Editing a minibinder against a Cryobacterium WYL domain protein

The target is a WYL domain-containing protein from Cryobacterium, possibly a single domain of it: MSALEQATVDQVTVNLTYTAAEGQTTRREVEPMIFALTAGQWKLVAWCRLREGIRWFALTRIQRATVTRHPCTGHQIEEIGKPPTLAHSVHF

The starting design is an 81-residue minibinder: QSERLLNSPPISNIKFRKGEPVAVFIIKDNIIYRTFISKEDGSLYPPVWEKPIKSSKEAYKIIEKEAKKYPDYFIIAAFLR

Predicted complex (target, then binder):
Amino acid sequence: MSALEQATVDQVTVNLTYTAAEGQTTRREVEPMIFALTAGQWKLVAWCRLREGIRWFALTRIQRATVTRHPCTGHQIEEIGKPPTLAHSVHF
Amino acid sequence: QSERLLNSPPISNIKFRKGEPVAVFIIKDNIIYRTFISKEDGSLYPPVWEKPIKSSKEAYKIIEKEAKKYPDYFIIAAFLR
């Protein structure tokens, strides 16, 4: 079982090293929730503590995932639907 | 009971937009369960089938195969303890 899957099962946070579509690589602590398959791509749906909101992370853009011992808060997601289609490929 | 699957975090913390995921899969104890979203309130129905699996890699393959049946699909996978 991958680190992300285990962290989701255990409800602990993960430090992600993530490269955005625009090419910038950053780190953030997230509370993993569910995985989604859309448009042929797997994404992690997680609460991002830095942004204080739900974010969708393409699994192929996660450079590193480090499981922590920090418990997830248990944030409610009011309504999850299909994420916006990526339309700005020129803004990597 | 199948209701125990639906009441476990993190899945219990999530409301789904009606009609948006074409399938929901739950993975627990090396079993993959397939379910649906209620049109009434966005909650999960009890599983309609289940299948033993050897690993999460097998779960991804099953889900990806199911996804090929739908144009412009949105499918959810939840891993539970």

All structures and effects described here are computed predictions, judged at the binding interface, and none has been measured.

What does I63F + I75Y do to the binder? It is expected to reduce affinity sharply. F63, in the second helix, still rests against target W42, and Y75, in the fourth strand, keeps its backbone hydrogen bond to target L37. Elsewhere, salt bridges to target E79 and K82 disappear, so the larger rings may disturb the surrounding fit.

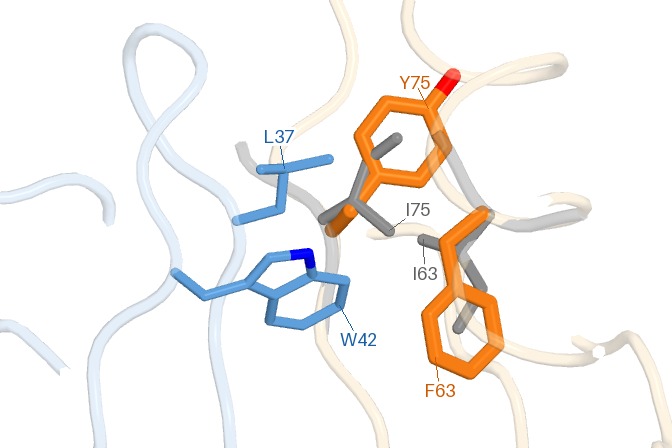
I63F + I75Y beside target L37 and W42, with old side chains in gray, new ones in orange and target residues in blue. Only one of the repeated predictions is pictured each time, with dashes for its possible hydrogen bonds; only those that persist from model to model count as bonds in the text.

How does R17K + F74L compare? The score is about level, and the starting sequence remains the working design. In the binder's loops, K17 keeps the backbone bond to target I80 but drops the salt bridge to E79. L74 touches target W56 and G81 without reaching A36 or K82. Apparently these losses are affordable.

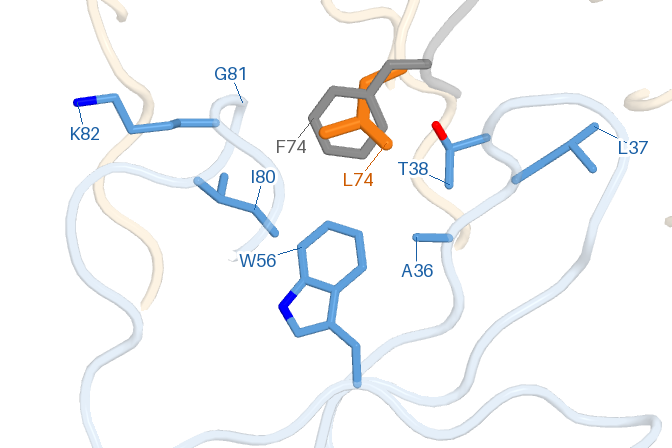
F74L among target A36, W56, G81 and K82.

And D72R + F79Y? This mutant is a poorer predicted binder. Y79 keeps the strand's contacts with target E5 and F35 and adds a hydrogen bond to E5. In the loop, however, R72 loses the aspartate's hold on target K82. Replacing an acid with a positive charge near that lysine may outweigh the new bond.

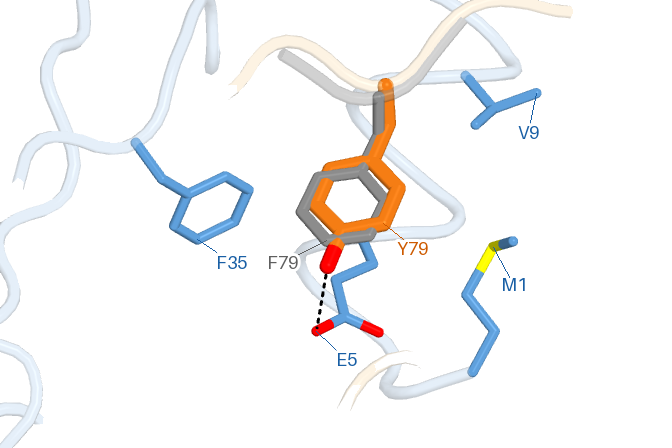
F79Y with target E5, V9 and F35.

What happens with R17K + I76N? The pair is computed to be unfavorable. K17 now touches only target E78, losing the backbone bond to I80. On the strand, N76 lies against target I34 and I80, where a polar amide is probably a poor match for hydrocarbon side chains.

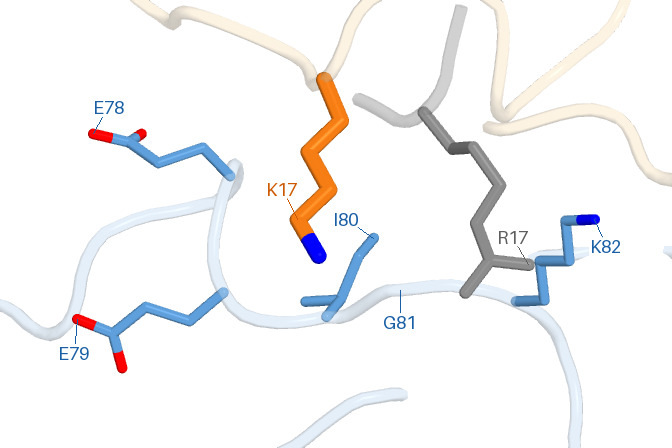
R17K beside target residues E78 through K82.

What about S56E + Y60I in the second helix? It is inferior by the score. Both original side chains hydrogen bond to target E5. E56 instead brings a negative charge close to that glutamate, while I60 touches target M1 and W42 but has no polar group to offer. Repulsion and lost bonds are both plausible costs.

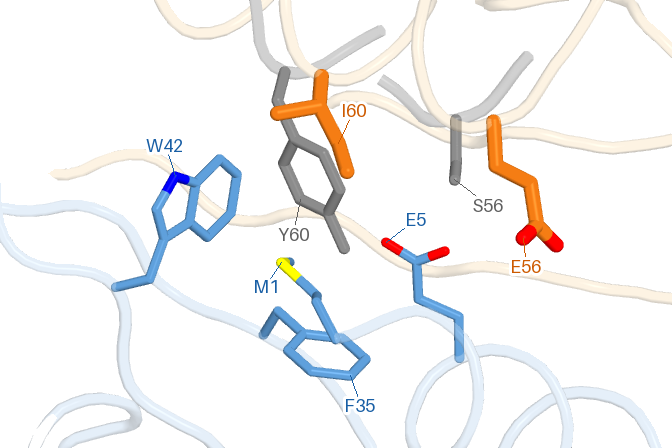
S56E + Y60I near target M1, E5 and W42.

Where does N13I + A67Y land? It is expected to reduce affinity. Loop residue I13 retains the backbone bond to target I77 but gives up asparagine's hydrogen bond to Q76. On the helix, Y67 reaches target L37 and bonds to the backbone of A39 and G40. These gains may come at its neighbors' expense, since binder Y73 leaves target L37 and binder D72 loses its salt bridge.

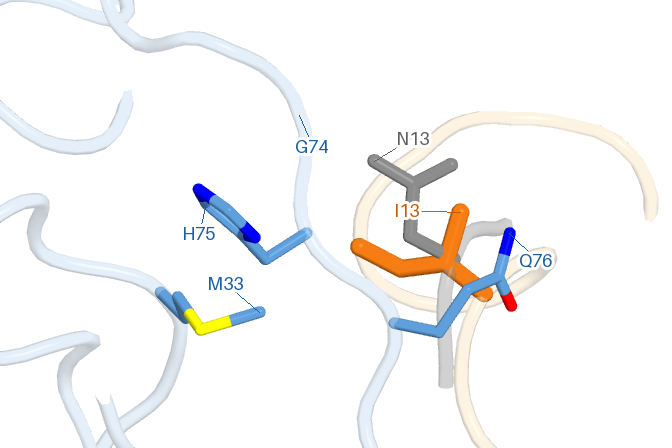
N13I near target G74, H75 and Q76.

How does the binder respond to K15Y + A78W? It becomes a much poorer predicted binder. K15 had tied its loop to target I77 and I80 through backbone bonds, whereas Y15 merely grazes target T38. W78 presses against target I34 and I77, and the binder settles in a different position. The tryptophan may be too bulky for this strand site, though its effect is not isolated.

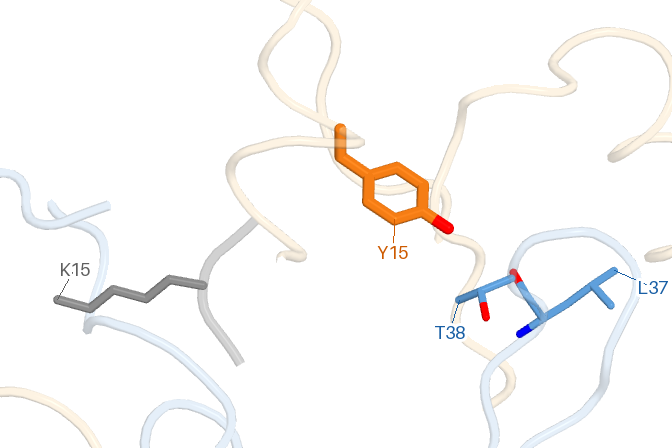
K15Y with target L37 and T38, the old binder overlaid on the new pose.

What comes of S12H + R81L? The combination is computed to be unfavorable. Binder S12 only brushed target Q76 and H12 finds no lasting partner, while terminal L81 touches target V9 as arginine did. These small local changes explain little, though binder E20 and D72 also lose their links to target K82.

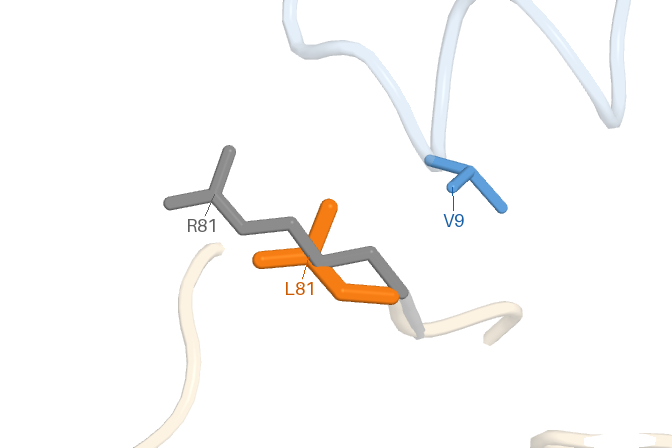
R81L beside target V9.

Does E64L + A77L change the picture? Predicted affinity is essentially unchanged, and the working design stays. On the helix, L64 gives up glutamate's hydrogen bond to target W42 and hardly reaches the ring. On the strand, L77 preserves both the backbone bond to target F35 and contact with W42. The glutamate's bond looks dispensable, at least in this pairing.

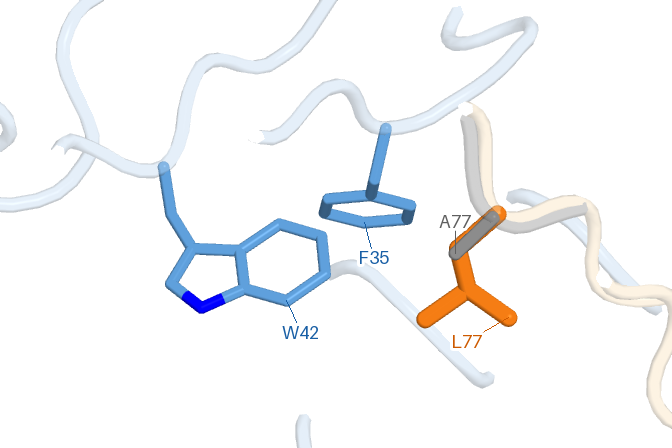
A77L with target F35 and W42.

What is the effect of R17Q + I63N? It is far inferior by the score. Q17 has no stable target contact, and nearby binder K15 loses its backbone bond to target I80. N63 still meets target W42, but with an amide in place of a hydrophobic group. A loosened loop and a poorer partner for the ring could both contribute.

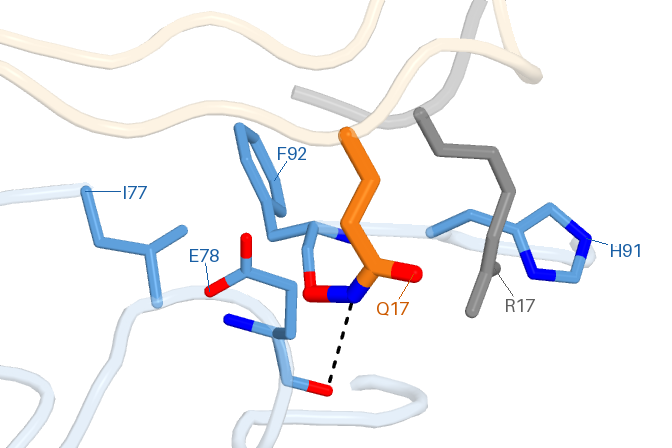
R17Q with target I77, E78, H91 and F92, the old binder overlaid on the new pose.

How does R17K + I76L fare? It is expected to enhance affinity, and becomes the working design. Where isoleucine touched only target I34, L76 spans I34, A36 and I80. K17 keeps the backbone bond to target I80, although salt bridges to E79 and K82 are lost. The earlier R17K + I76N mutant differs only at binder position 76, so leucine is clearly preferred to asparagine, probably because it fills this hydrophobic patch.

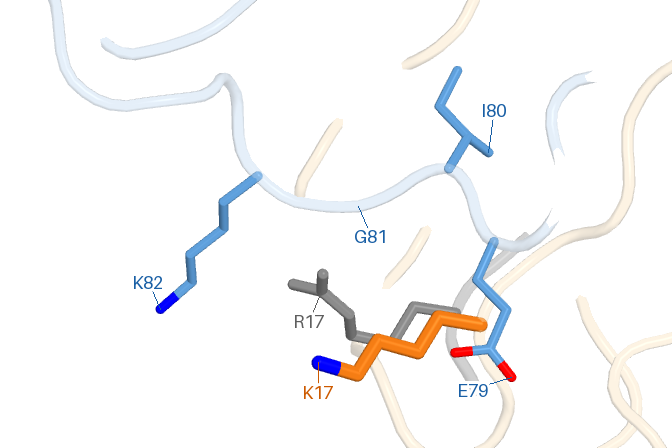
R17K beside target E79, I80, G81 and K82.

What does P9T + R81Y do on this background? It is computed to be strongly unfavorable. In the working design, R81 forms a salt bridge with target D10, which Y81 cannot replace despite touching target M1 and V9. T9 loses proline's faint contact with target Q11, and binder P10 leaves target T8. Both the missing charge and a more flexible loop may matter.

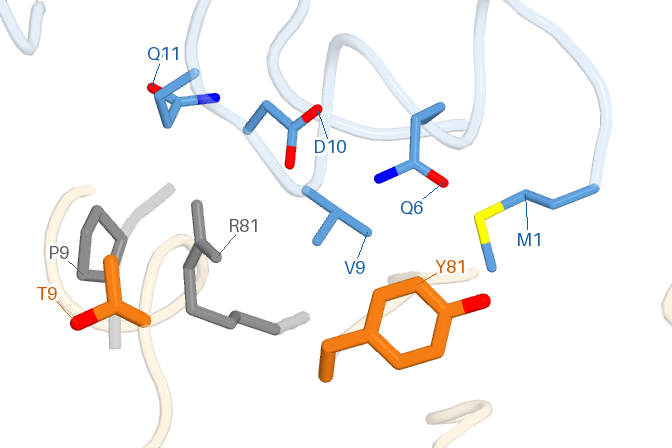
P9T + R81Y near target M1, V9, D10 and Q11.

And P10N + I63M? The mutant is a poorer predicted binder. P10 nestles among target T8, Q11 and M33, but N10 reaches only Q11. M63 maintains contact with target W42. Losing proline's compact, nonpolar ring is the more visible cost, although methionine may share responsibility.

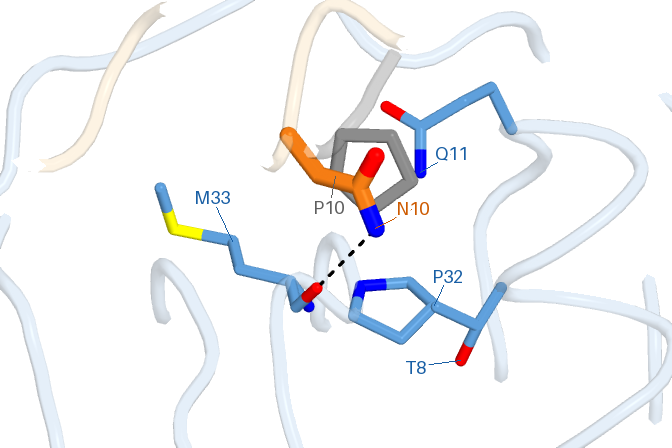
P10N among target T8, Q11, P32 and M33.

What follows from F79K + L80Y at the end of the strand? A large drop in affinity is predicted. K79 gains a salt bridge to target E5 but abandons target F35, and Y80 loses leucine's slight contact with target V9. The binder also moves on the target. The charge pair seems a poor trade for aromatic packing, though Y80 could be disruptive too.

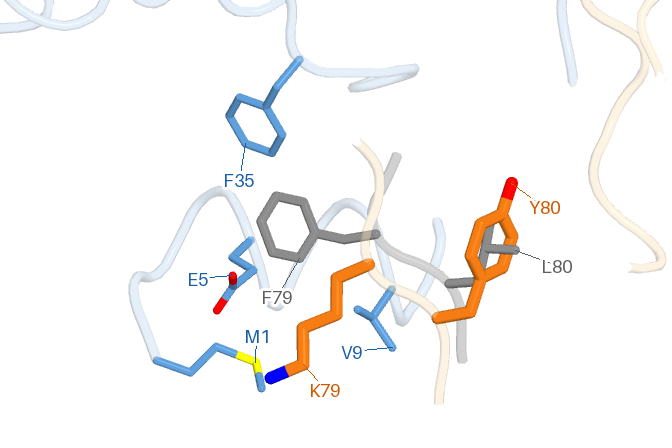
F79K + L80Y near target E5, V9 and F35.

How does I14Q + Y60H score? It comes out roughly even and is not carried forward. H60 preserves the hydrogen bond to target E5 and contact with W42. Q14, however, loses isoleucine's hydrophobic contacts with target I34, I77 and I80, and the binder repositions, pulling its P10 away. The contacts do not explain why this costs so little.

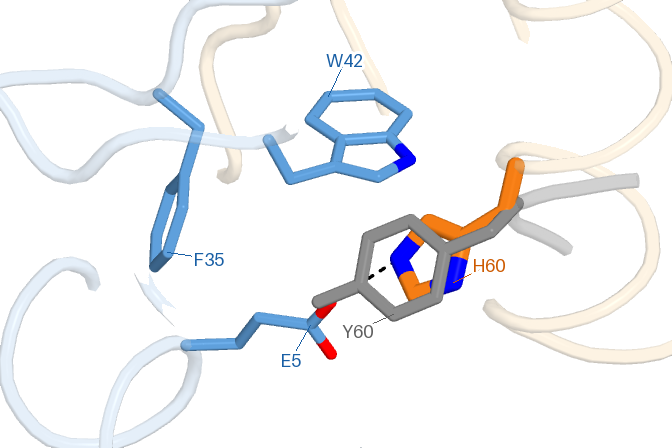
Y60H with target E5, F35 and W42.

What about K17E + A77G? It is inferior by the score. E17 loses the backbone bond to target I80, perhaps repelled by the nearby target E78 and E79. G77 still pairs with target F35 but has no side chain to meet W42, which alanine and leucine both reached. The binder's placement changes as well.

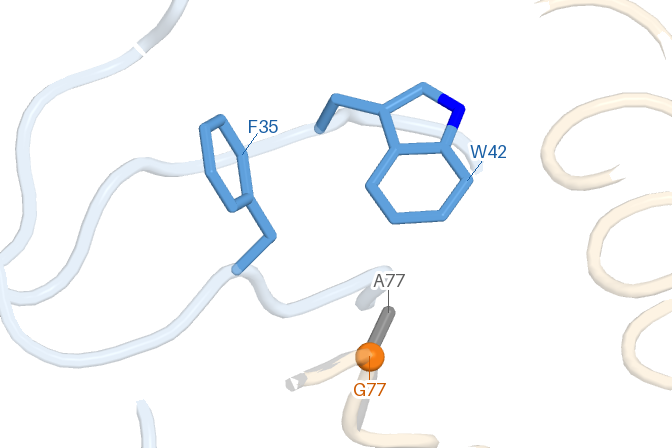
A77G beside target F35 and W42.

Where does E20R + R81H leave things? It is expected to reduce affinity. Like the glutamate before it, loop residue R20 only skims the target around K82, now with a matching positive charge. H81 retains contact with target V9 but loses the salt bridge to D10. Both edits plausibly worsen the charge balance.

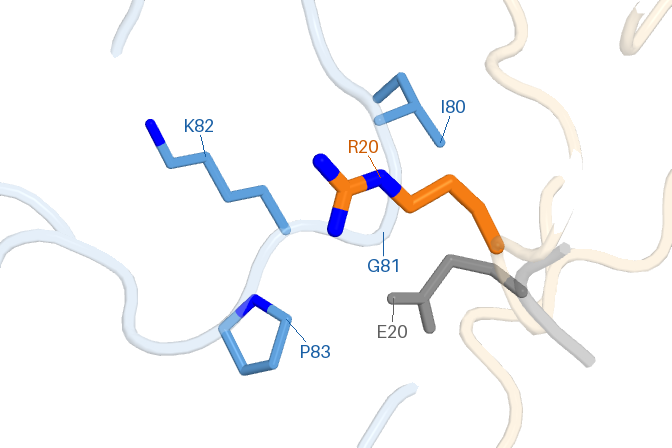
E20R near target G81, K82 and P83.

What does S56Y + L80V bring? It is a better predicted binder and becomes the working design. Serine offered just a hydrogen bond to target E5, while Y56 lies against target S2 and E5 and hydrogen bonds to Q6. V80, like leucine, scarcely meets target V9, and binder E20 and D72 regain their links to target K82. Tyrosine's broader coverage is the likelier explanation, but the edits are not tested separately.

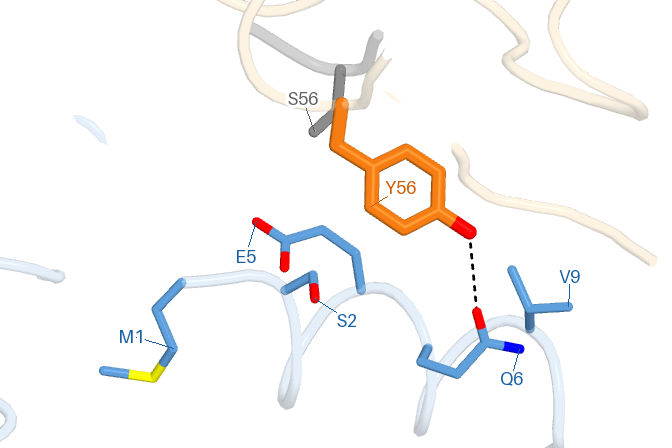
S56Y with target S2, E5 and Q6.

The best design overall carries R17K + I76L + S56Y + L80V and has a confidently predicted interface: QSERLLNSPPISNIKFKKGEPVAVFIIKDNIIYRTFISKEDGSLYPPVWEKPIKSYKEAYKIIEKEAKKYPDYFILAAFVR

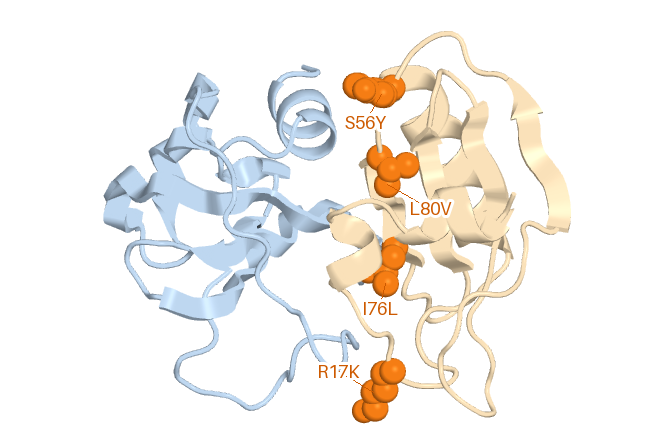
The final complex, with the target in pale blue, the binder in pale orange and side chains that differ from the start as orange spheres.

The predictions favor a binder that preserves backbone pairing in two places: its positions 75 and 77 with target L37 and F35, and its positions 13, 15 and 17 with target I77 and I80. Around this framework, they favor leucine at binder position 76 for the patch of target I34, A36 and I80, phenylalanine at 79 against target F35, and proline at 10 beside target M33. Target W42 is well served by binder I63 and by alanine or leucine at 77.

Near target E5 and Q6, the favored side chains combine a ring with a hydrogen-bonding group: tyrosine at binder position 56, and tyrosine or perhaps histidine at 60. At the edges, the predictions favor binder N13 for target Q76, R81 for target D10 and D72 for target K82, although that last salt bridge is not essential. Lysine or arginine can serve at 17.

Since the edits come in pairs, most individual preferences remain inferences. The predictions argue against like charges beside target E5 or K82, polar amides at binder positions 63 and 76, and bulky aromatics at strand positions 75, 78 and 80. A new contact is most promising when it leaves the backbone pairing and hydrophobic fit intact.